The binder covers a mostly helical patch near the C-terminal end of a tetratricopeptide repeat protein from Balneolaceae, where hydrophobic side chains lie among polar and acidic ones. Every structure and binding effect described here is a computational prediction, not a measurement.

Target sequence: MFNQDYIMKQIRQLTQVLNRILVQVMKLKKSGSPTEIVNFTNEKLKETLDTDIDELSSIIDSKGPAYLKKEKNFNNENLNILADIFYELAESCFEQSTTHQQSLKLYSQSLQIYEFIEADEKIYSIDRNVKITKIKDVLE

Starting binder, a 69-residue minibinder: NEEEIKKIAEKIYEEILEILEKYGFYEEATEVLALLGELYKDDEPEKEKETNNLYVEYKDKIIEEAEKQ

Predicted structure:
């Protein structure tokens, strides 16, 4: 019980941090360059979570989204917000030749997270499935 | 049987959707589209894609109307 209260506070704090990053990414997409948006995201991840995009991507590739859930206080809501951040970064990076390969990687990472959540919850979300379909079209 | 029930549900949802679209009830239309999307998941990928496209379109219309007023 005592440890559950601490863990729940950590999960809620992570939710607040991730939502703030997502909101700022959405604002920056209106006027910023892909490089600026990626740099902002890395700066905020380092500042608030002592991590960055490359580290998170490496964990997803080597250990899967389940590791973030078990070891890093990412419940499915927080995993969904992380996937949304990667999705929005991928969209921002897609059209420029210098960031296009990064875009494909971010789409792939986002897809892995979305598919994990859907398999884990077994709950249909049309918002999530819209993005899954878009990513599959881009990567094929 | 379940396949007949699914086809009946699809027909009902499509008829409701047409009415909601005719009268511009896009919030209600997105709820019906979510039901259609779930119905099509894994079995009807082209219909799921069309449903997703309409969902995005109608969400944009809801946002645009909210921003006007």
């Amino acid at each position: 019980m005592f440890n559950q209260d601490y863990i729940m506070k950590q999960i809620r704090q992570l939710t607040q941090v991730l939502n703030r990053i997502l909101v700022q990414v959405m604002k920056l997409k209106k006027s910023g360059s892909p490089t600026e948006i990626v740099n902002f995201t890395n700066e905020k991840l380092k500042e608030t979570l002592d991590t960055d995009i490359d580290e998170l991507s490496s964990i997803i590739d080597s250990k899967g989204p389940a590791y973030l859930k078990k070891e890093k206080n990412f419940n499915n809501e927080n995993l969904n917000i992380l996937a949304d951040i990667f999705y929005e970064l991928a969209e921002s990076c897609f059209e420029q030749s210098t960031t296009h390969q990064q875009s494909l990687k971010l789409y792939s990472q986002s897809l892995q997270i979305y598919e994990f959540i859907e398999a884990d919850e077994k709950i249909y979300s049309i918002d999530r499935n819209v993005k899954i379909t878009k990513i599959k079209d881009v990567l094929e | 049987n379940e396949e007949e029930i699914k086809k009946i549900a699809e027909k009902i949802y499509e008829e409701i959707l047409e009415i909601l679209e005719k009268y511009g009830f896009y919030e209600e239309a997105t709820e019906v589209l979510a039901l259609l999307g779930e119905l099509y998941k894994d079995d009807e990928p082209e219909k799921e894609k069309e449903t997703n496209n309409l969902y995005v379109e109608y969400k944009d219309k809801i946002i645009e109307e909210a921003e006007k007023q």

The patch comprises the target's helical residues E118, I126, D127, N129, V130, T133 and D137, plus Y124 in a loop. The binder meets it with its second and third helices. Each mutant is compared with the parent sequence, meaning the best design so far. Substitutions are always in the binder.

## E48→L

Problem: Does E48→L reduce predicted binding to the target?

Solution: Yes, it reduces it sharply. E48, in the third helix, only grazes the target's Y124 and N129. With leucine there, the binder cannot be placed reliably. A polar group may matter here, though such light contacts hardly explain the loss.

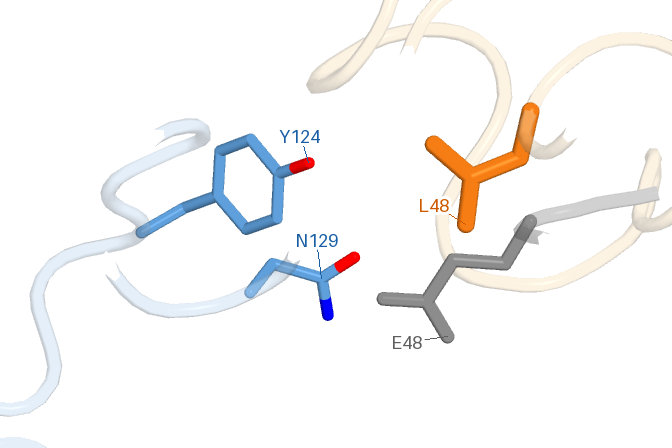
E48→L beside the target's Y124 and N129, with the old side chain gray, the new one orange and target residues blue. Each close-up shows one of several predicted models, with close polar atoms joined by dashes; the text goes by what most predictions agree on, which may be fewer bonds.

## G37→V

Problem: What is the binding consequence of G37→V?

Solution: Greatly reduced binding is predicted. G37, in the second helix, brushes the target's Y124, and the mutant's position is uncertain. Glycine has no side chain, so valine may crowd a close approach.

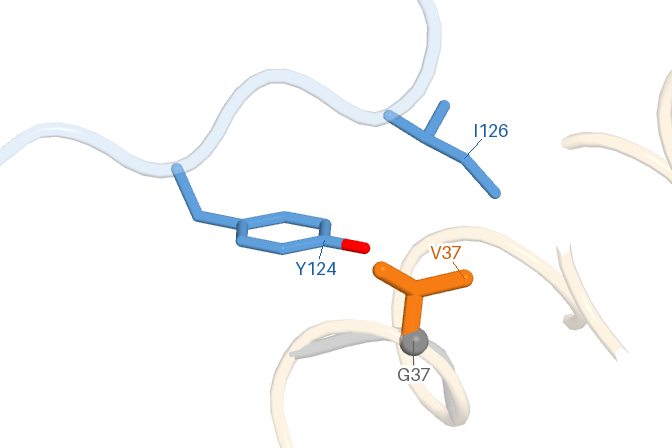
G37→V overlaid on the parent's pose, with the target's Y124 and I126.

## E48→R

Problem: Is E48→R predicted to improve on the parent sequence?

Solution: No, it is a step backward. Arginine grazes only the target's N129. The binder's N52 gains a hydrogen bond to N129, but its K41 loses both its own bond to N129 and its salt bridge with the target's E118. The new positive charge may displace that lysine.

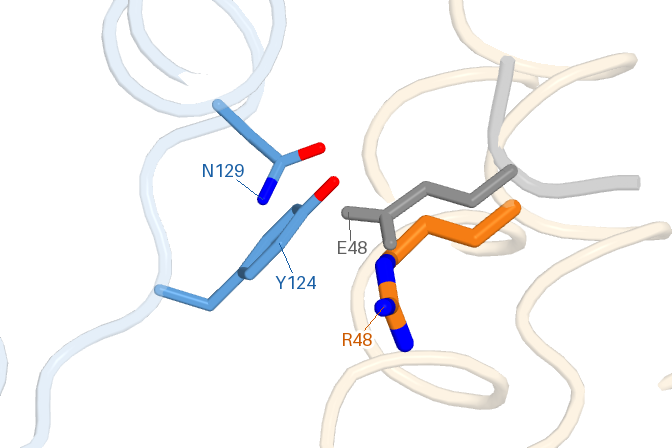
E48→R with the target's Y124 and N129.

## A34→L and N52→I

Problem: Do A34→L and N52→I together tend to improve or spoil binding?

Solution: They tend to spoil it, according to the prediction. In the parent, A34 in the second helix rests against the target's I126, while N52 in the third touches V130 and hydrogen-bonds to T133. The mutant has no dependable placement, and either substitution could be responsible.

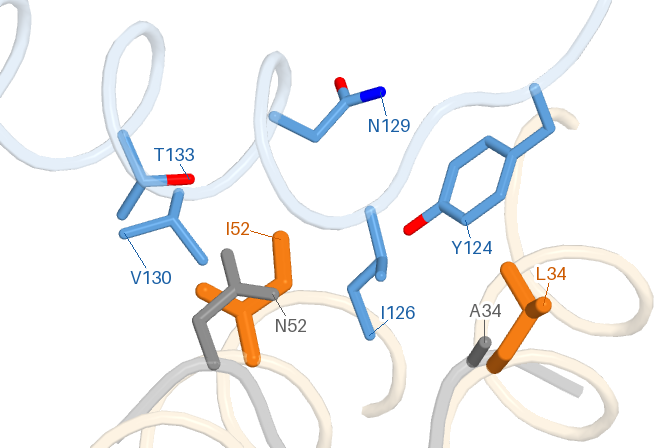
N52→I and A34→L with the target's Y124, I126, N129, V130 and T133.

## E48→Y

Problem: Any binding benefit from E48→Y?

Solution: None; it is a severe predicted liability. Glutamate's light touch on the target's Y124 and N129 gives way to an unresolved binding arrangement. Tyrosine can hydrogen-bond, but may be too long for this spot.

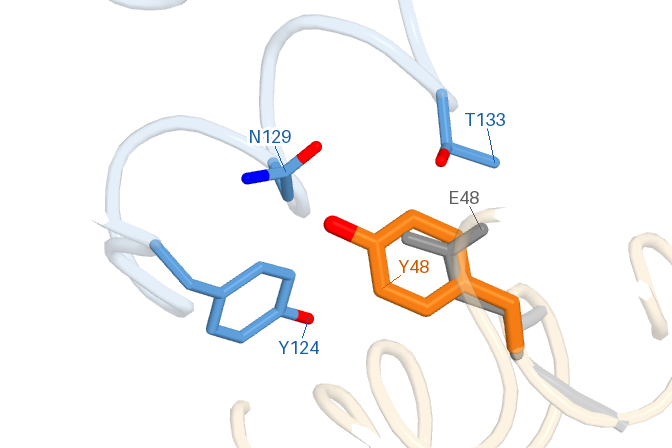
E48→Y overlaid on the parent's pose, with the target's Y124, N129 and T133.

## A34→T

Problem: Does A34→T reduce computed binding?

Solution: Yes, drastically. Alanine's methyl group sits against the target's I126, whereas the threonine mutant has no trustworthy fit. Together with the earlier leucine mutant, this suggests little spare room at position 34.

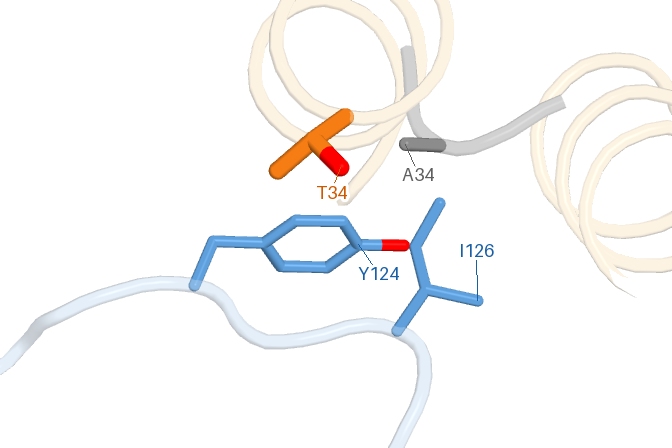
A34→T with the target's Y124 and I126.

## G37→K

Problem: What does G37→K mean for binding?

Solution: Predicted binding falls. The binder adopts a different pose, in which the lysine has no consistent partner and glycine's slight contact with the target's Y124 is gone. The original arrangement probably cannot house a long side chain here.

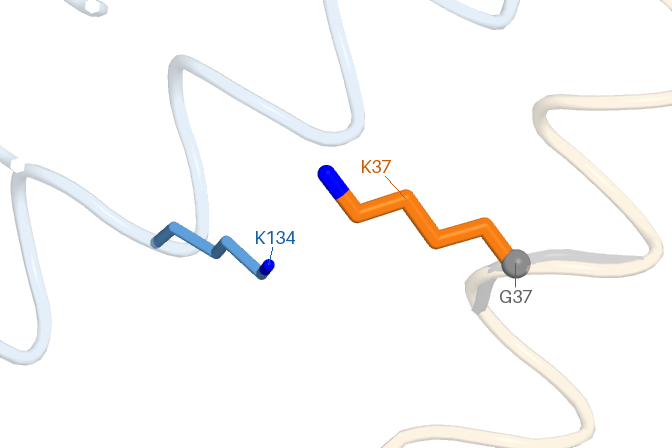
G37→K with the target's K134, the old binder overlaid on the new pose.

## K49→L

Problem: Is K49→L expected to improve on the parent sequence?

Solution: No, it is a long step backward. K49, in the third helix, lies against the target's T133 and forms a salt bridge with D137. Leucine cannot pair with that acid, which may be why no reliable complex emerges.

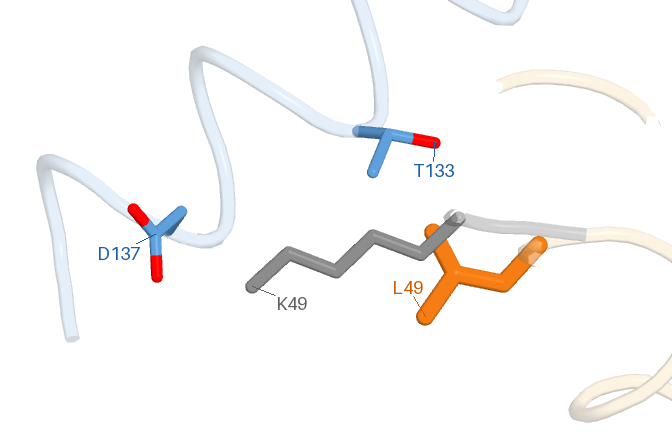
K49→L with the target's T133 and D137.

## L33→E and G37→H

Problem: Do L33→E and G37→H tend to help or hurt binding?

Solution: The pair is predicted to hurt it. In the parent's second helix, L33 skims the target's I126 and G37 skims Y124. The mutant's placement is doubtful. Charge beside a hydrophobic residue or bulk at position 37 could each be the cause.

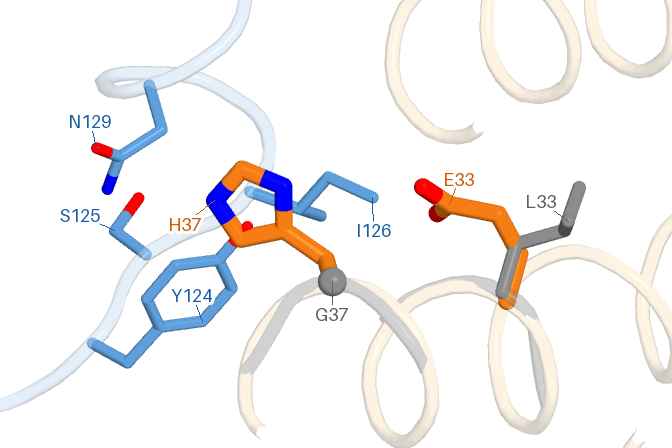
L33→E and G37→H overlaid on the parent's pose, with the target's Y124, S125, I126 and N129.

## K41→P

Problem: Any gain in binding from K41→P?

Solution: None; the predicted cost is large. K41, in the second helix, forms a salt bridge with the target's E118, lies against Y124 and hydrogen-bonds to N129. The mutant cannot be positioned with confidence. Proline removes the charged amine and may also distort the helix.

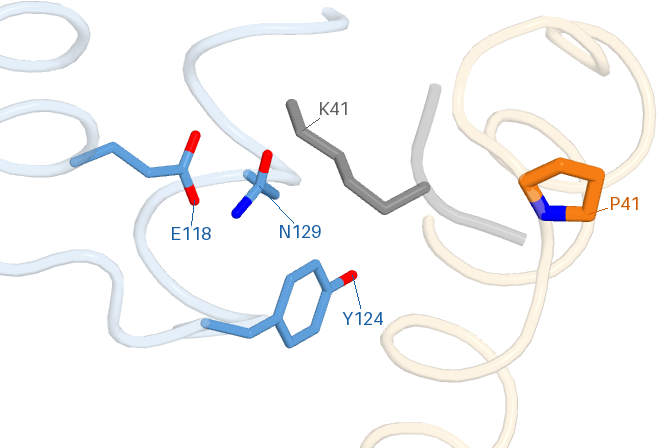
K41→P overlaid on the parent's pose, with the target's E118, Y124 and N129.

## G37→A and E48→L

Problem: Do G37→A and E48→L together reduce predicted binding?

Solution: Yes, they do. Both original residues lightly touch the target's Y124, E48 also reaches N129, and the mutant lacks a convincing arrangement. Since E48→L is harmful alone, this does not show that alanine itself is unwelcome.

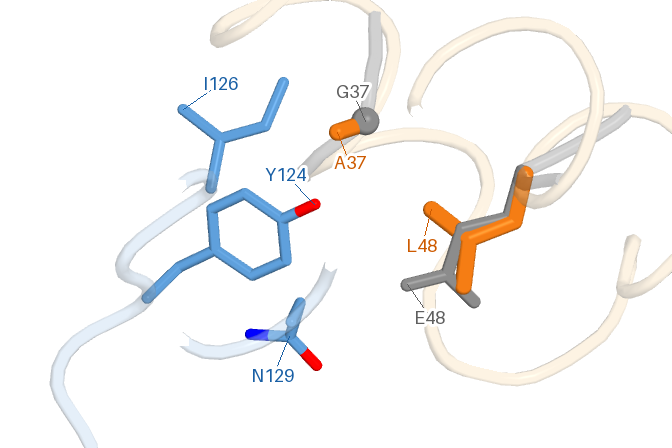
G37→A and E48→L overlaid on the parent's pose, with the target's Y124, I126 and N129.

## Y55→N

Problem: How does binding respond to Y55→N?

Solution: It is predicted to drop steeply. Y55, in the third helix, lies across the target's I126 and D127 and hydrogen-bonds to D127. With asparagine, the binder's position is unclear. The shorter side chain probably supplies neither the ring's surface nor the hydroxyl's reach.

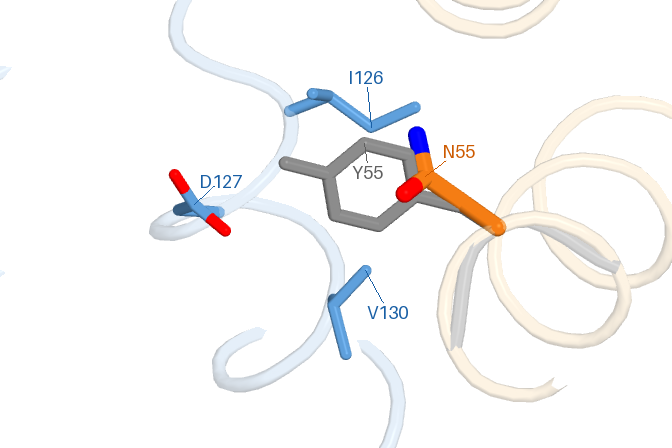
Y55→N overlaid on the parent's pose, with the target's I126, D127 and V130.

## N52→L

Problem: Is N52→L predicted to improve on the parent sequence?

Solution: Yes, by a wide margin, and this mutant becomes the parent sequence. Asparagine touches the target's V130 and hydrogen-bonds to T133; leucine gives up that bond and nestles against I126, N129 and V130. The binder's E48 also gains a hydrogen bond to Y124, and its Y55 now reaches V130.

Covering hydrophobic I126 and V130 seems worth more than the lost bond. The earlier isoleucine mutant may have suffered from its different branching or from the accompanying A34→L.

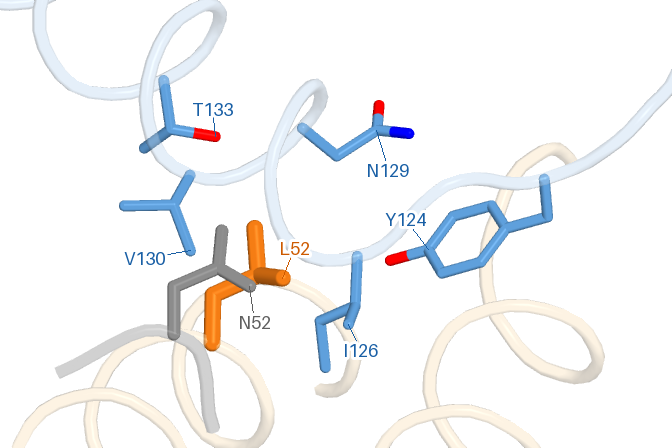
N52→L with the target's Y124, I126, N129, V130 and T133.

## K41→S and V56→R

Problem: Do K41→S and V56→R tend to improve or spoil binding?

Solution: They are predicted to spoil it badly. Serine keeps contact with the target's Y124 but loses the E118 salt bridge and N129 hydrogen bond. Arginine, in the third helix, touches the target's V130 as valine does. The lost lysine bonds are a plausible cause, although charge beside V130 may contribute.

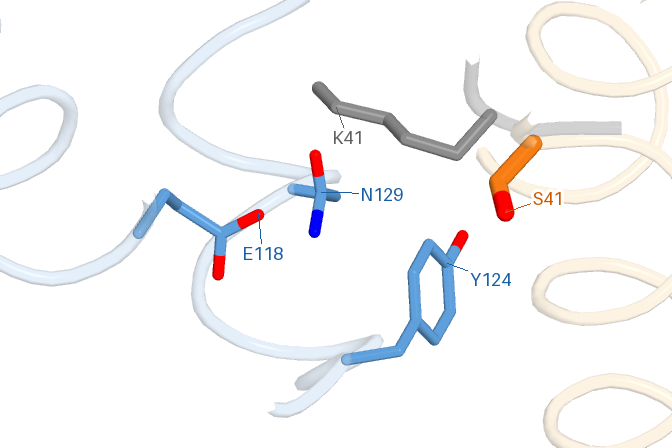
K41→S with the target's E118, Y124 and N129.

## L33→K and Y55→F

Problem: Any binding benefit from L33→K with Y55→F?

Solution: None; they are a major predicted liability, and the mutant's placement is unreliable. Phenylalanine keeps a ring for the target's I126 and V130 but lacks the hydroxyl that bonds to D127. Lysine adds charge where leucine grazes I126. Their effects cannot be separated.

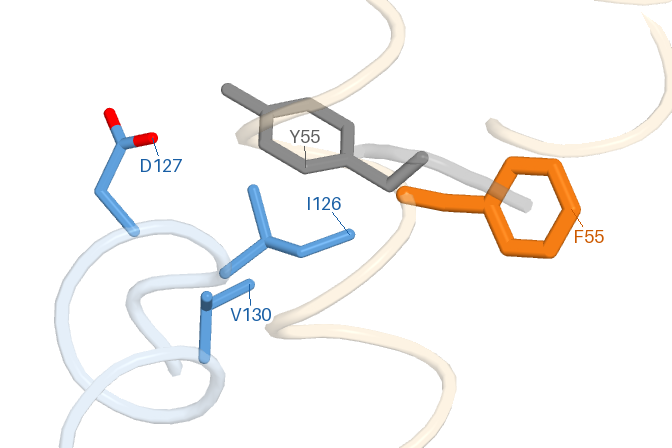
Y55→F overlaid on the parent's pose, with the target's I126, D127 and V130.

## F25→E and K49→R

Problem: Do F25→E and K49→R reduce predicted binding?

Solution: No, they increase it, and both enter the parent sequence. Position 25, in a binder loop, has no lasting target contact before or after. Arginine retains the salt bridge with the target's D137 but loses lysine's contact with T133. Its broad charged group may suit aspartate, but the contacts do not explain the gain or credit either substitution.

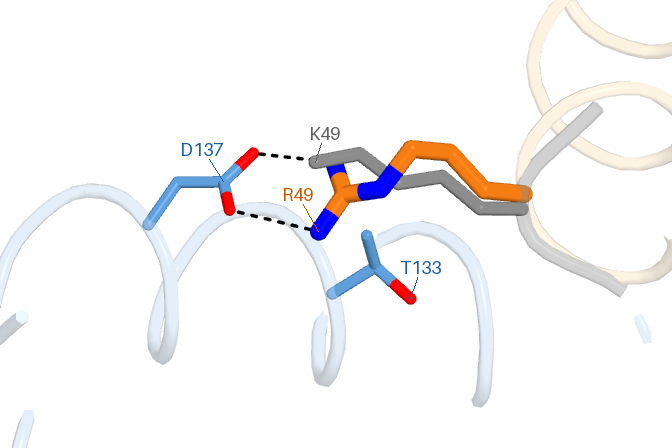
K49→R with the target's T133 and D137.

## E48→H

Problem: What is the binding consequence of E48→H?

Solution: Enhanced binding is predicted, and the substitution is kept. Histidine preserves glutamate's hydrogen bond to the target's Y124 and adds packing against Y124 and N129. The binder's L52 now also touches T133.

A compact polar ring may fit where leucine cannot hydrogen-bond and arginine and tyrosine are too long. Those three were tried before N52→L, however, so their surroundings differed.

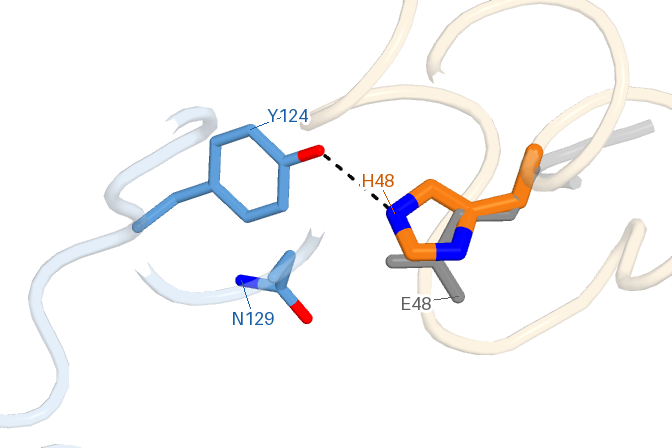
E48→H with the target's Y124 and N129.

## E14→L and E38→K

Problem: Are E14→L and E38→K predicted to improve on the parent sequence?

Solution: No, the two designs are roughly equal, so the parent stays. Position 14, in the first helix, makes no stable target contact either way. Position 38, in the second, leans on the target's Y124 as glutamate or lysine, suggesting that the side chain's carbon stem matters more than its charge.

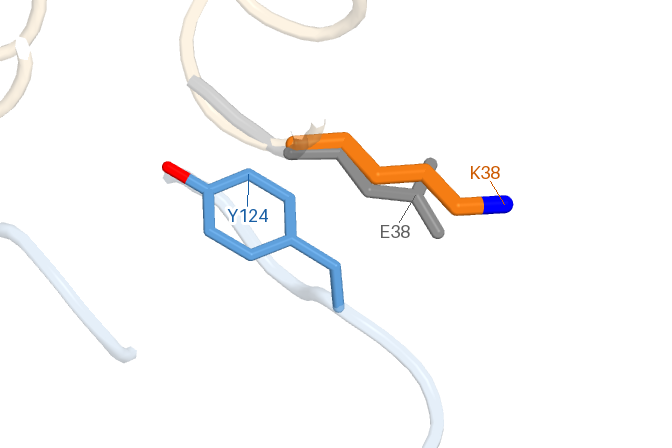
E38→K with the target's Y124.

## What the target wants

The best design carries F25→E, E48→H, K49→R and N52→L. It is predicted to bind far better than the starting binder, with a confidently modelled interface.

Final sequence: NEEEIKKIAEKIYEEILEILEKYGEYEEATEVLALLGELYKDDEPEKHRETLNLYVEYKDKIIEEAEKQ

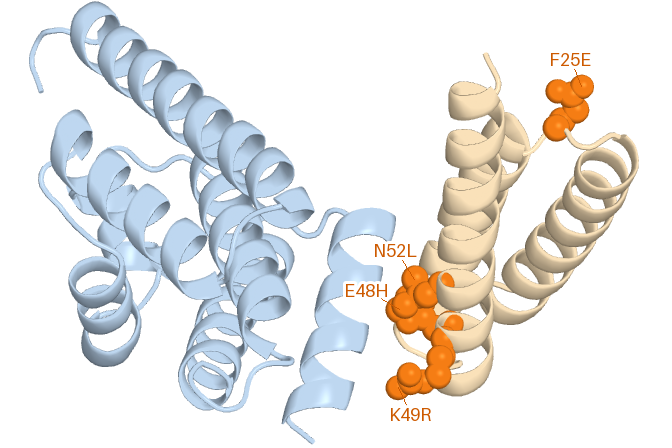
The final complex, with the target pale blue, the binder pale orange and side chains that differ from the start as orange spheres.

The predictions favor a hydrophobic centre over the target's I126 and V130, built from the binder's L52, A34, Y55 and V56. Around it they favor matched polar partners: K41 for the target's E118 and N129, a positive residue at 49 for D137, the Y55 hydroxyl for D127, and a compact hydrogen-bonding ring, H48, for Y124. Binder position 38 appears to accept either charge.

They argue against bulk at binder positions 34 and 37, against leucine, arginine or tyrosine at 48, and against removing the groups that pair with the target's acidic residues. With less certainty, since its substitutions never came alone, they also discourage charge at position 33.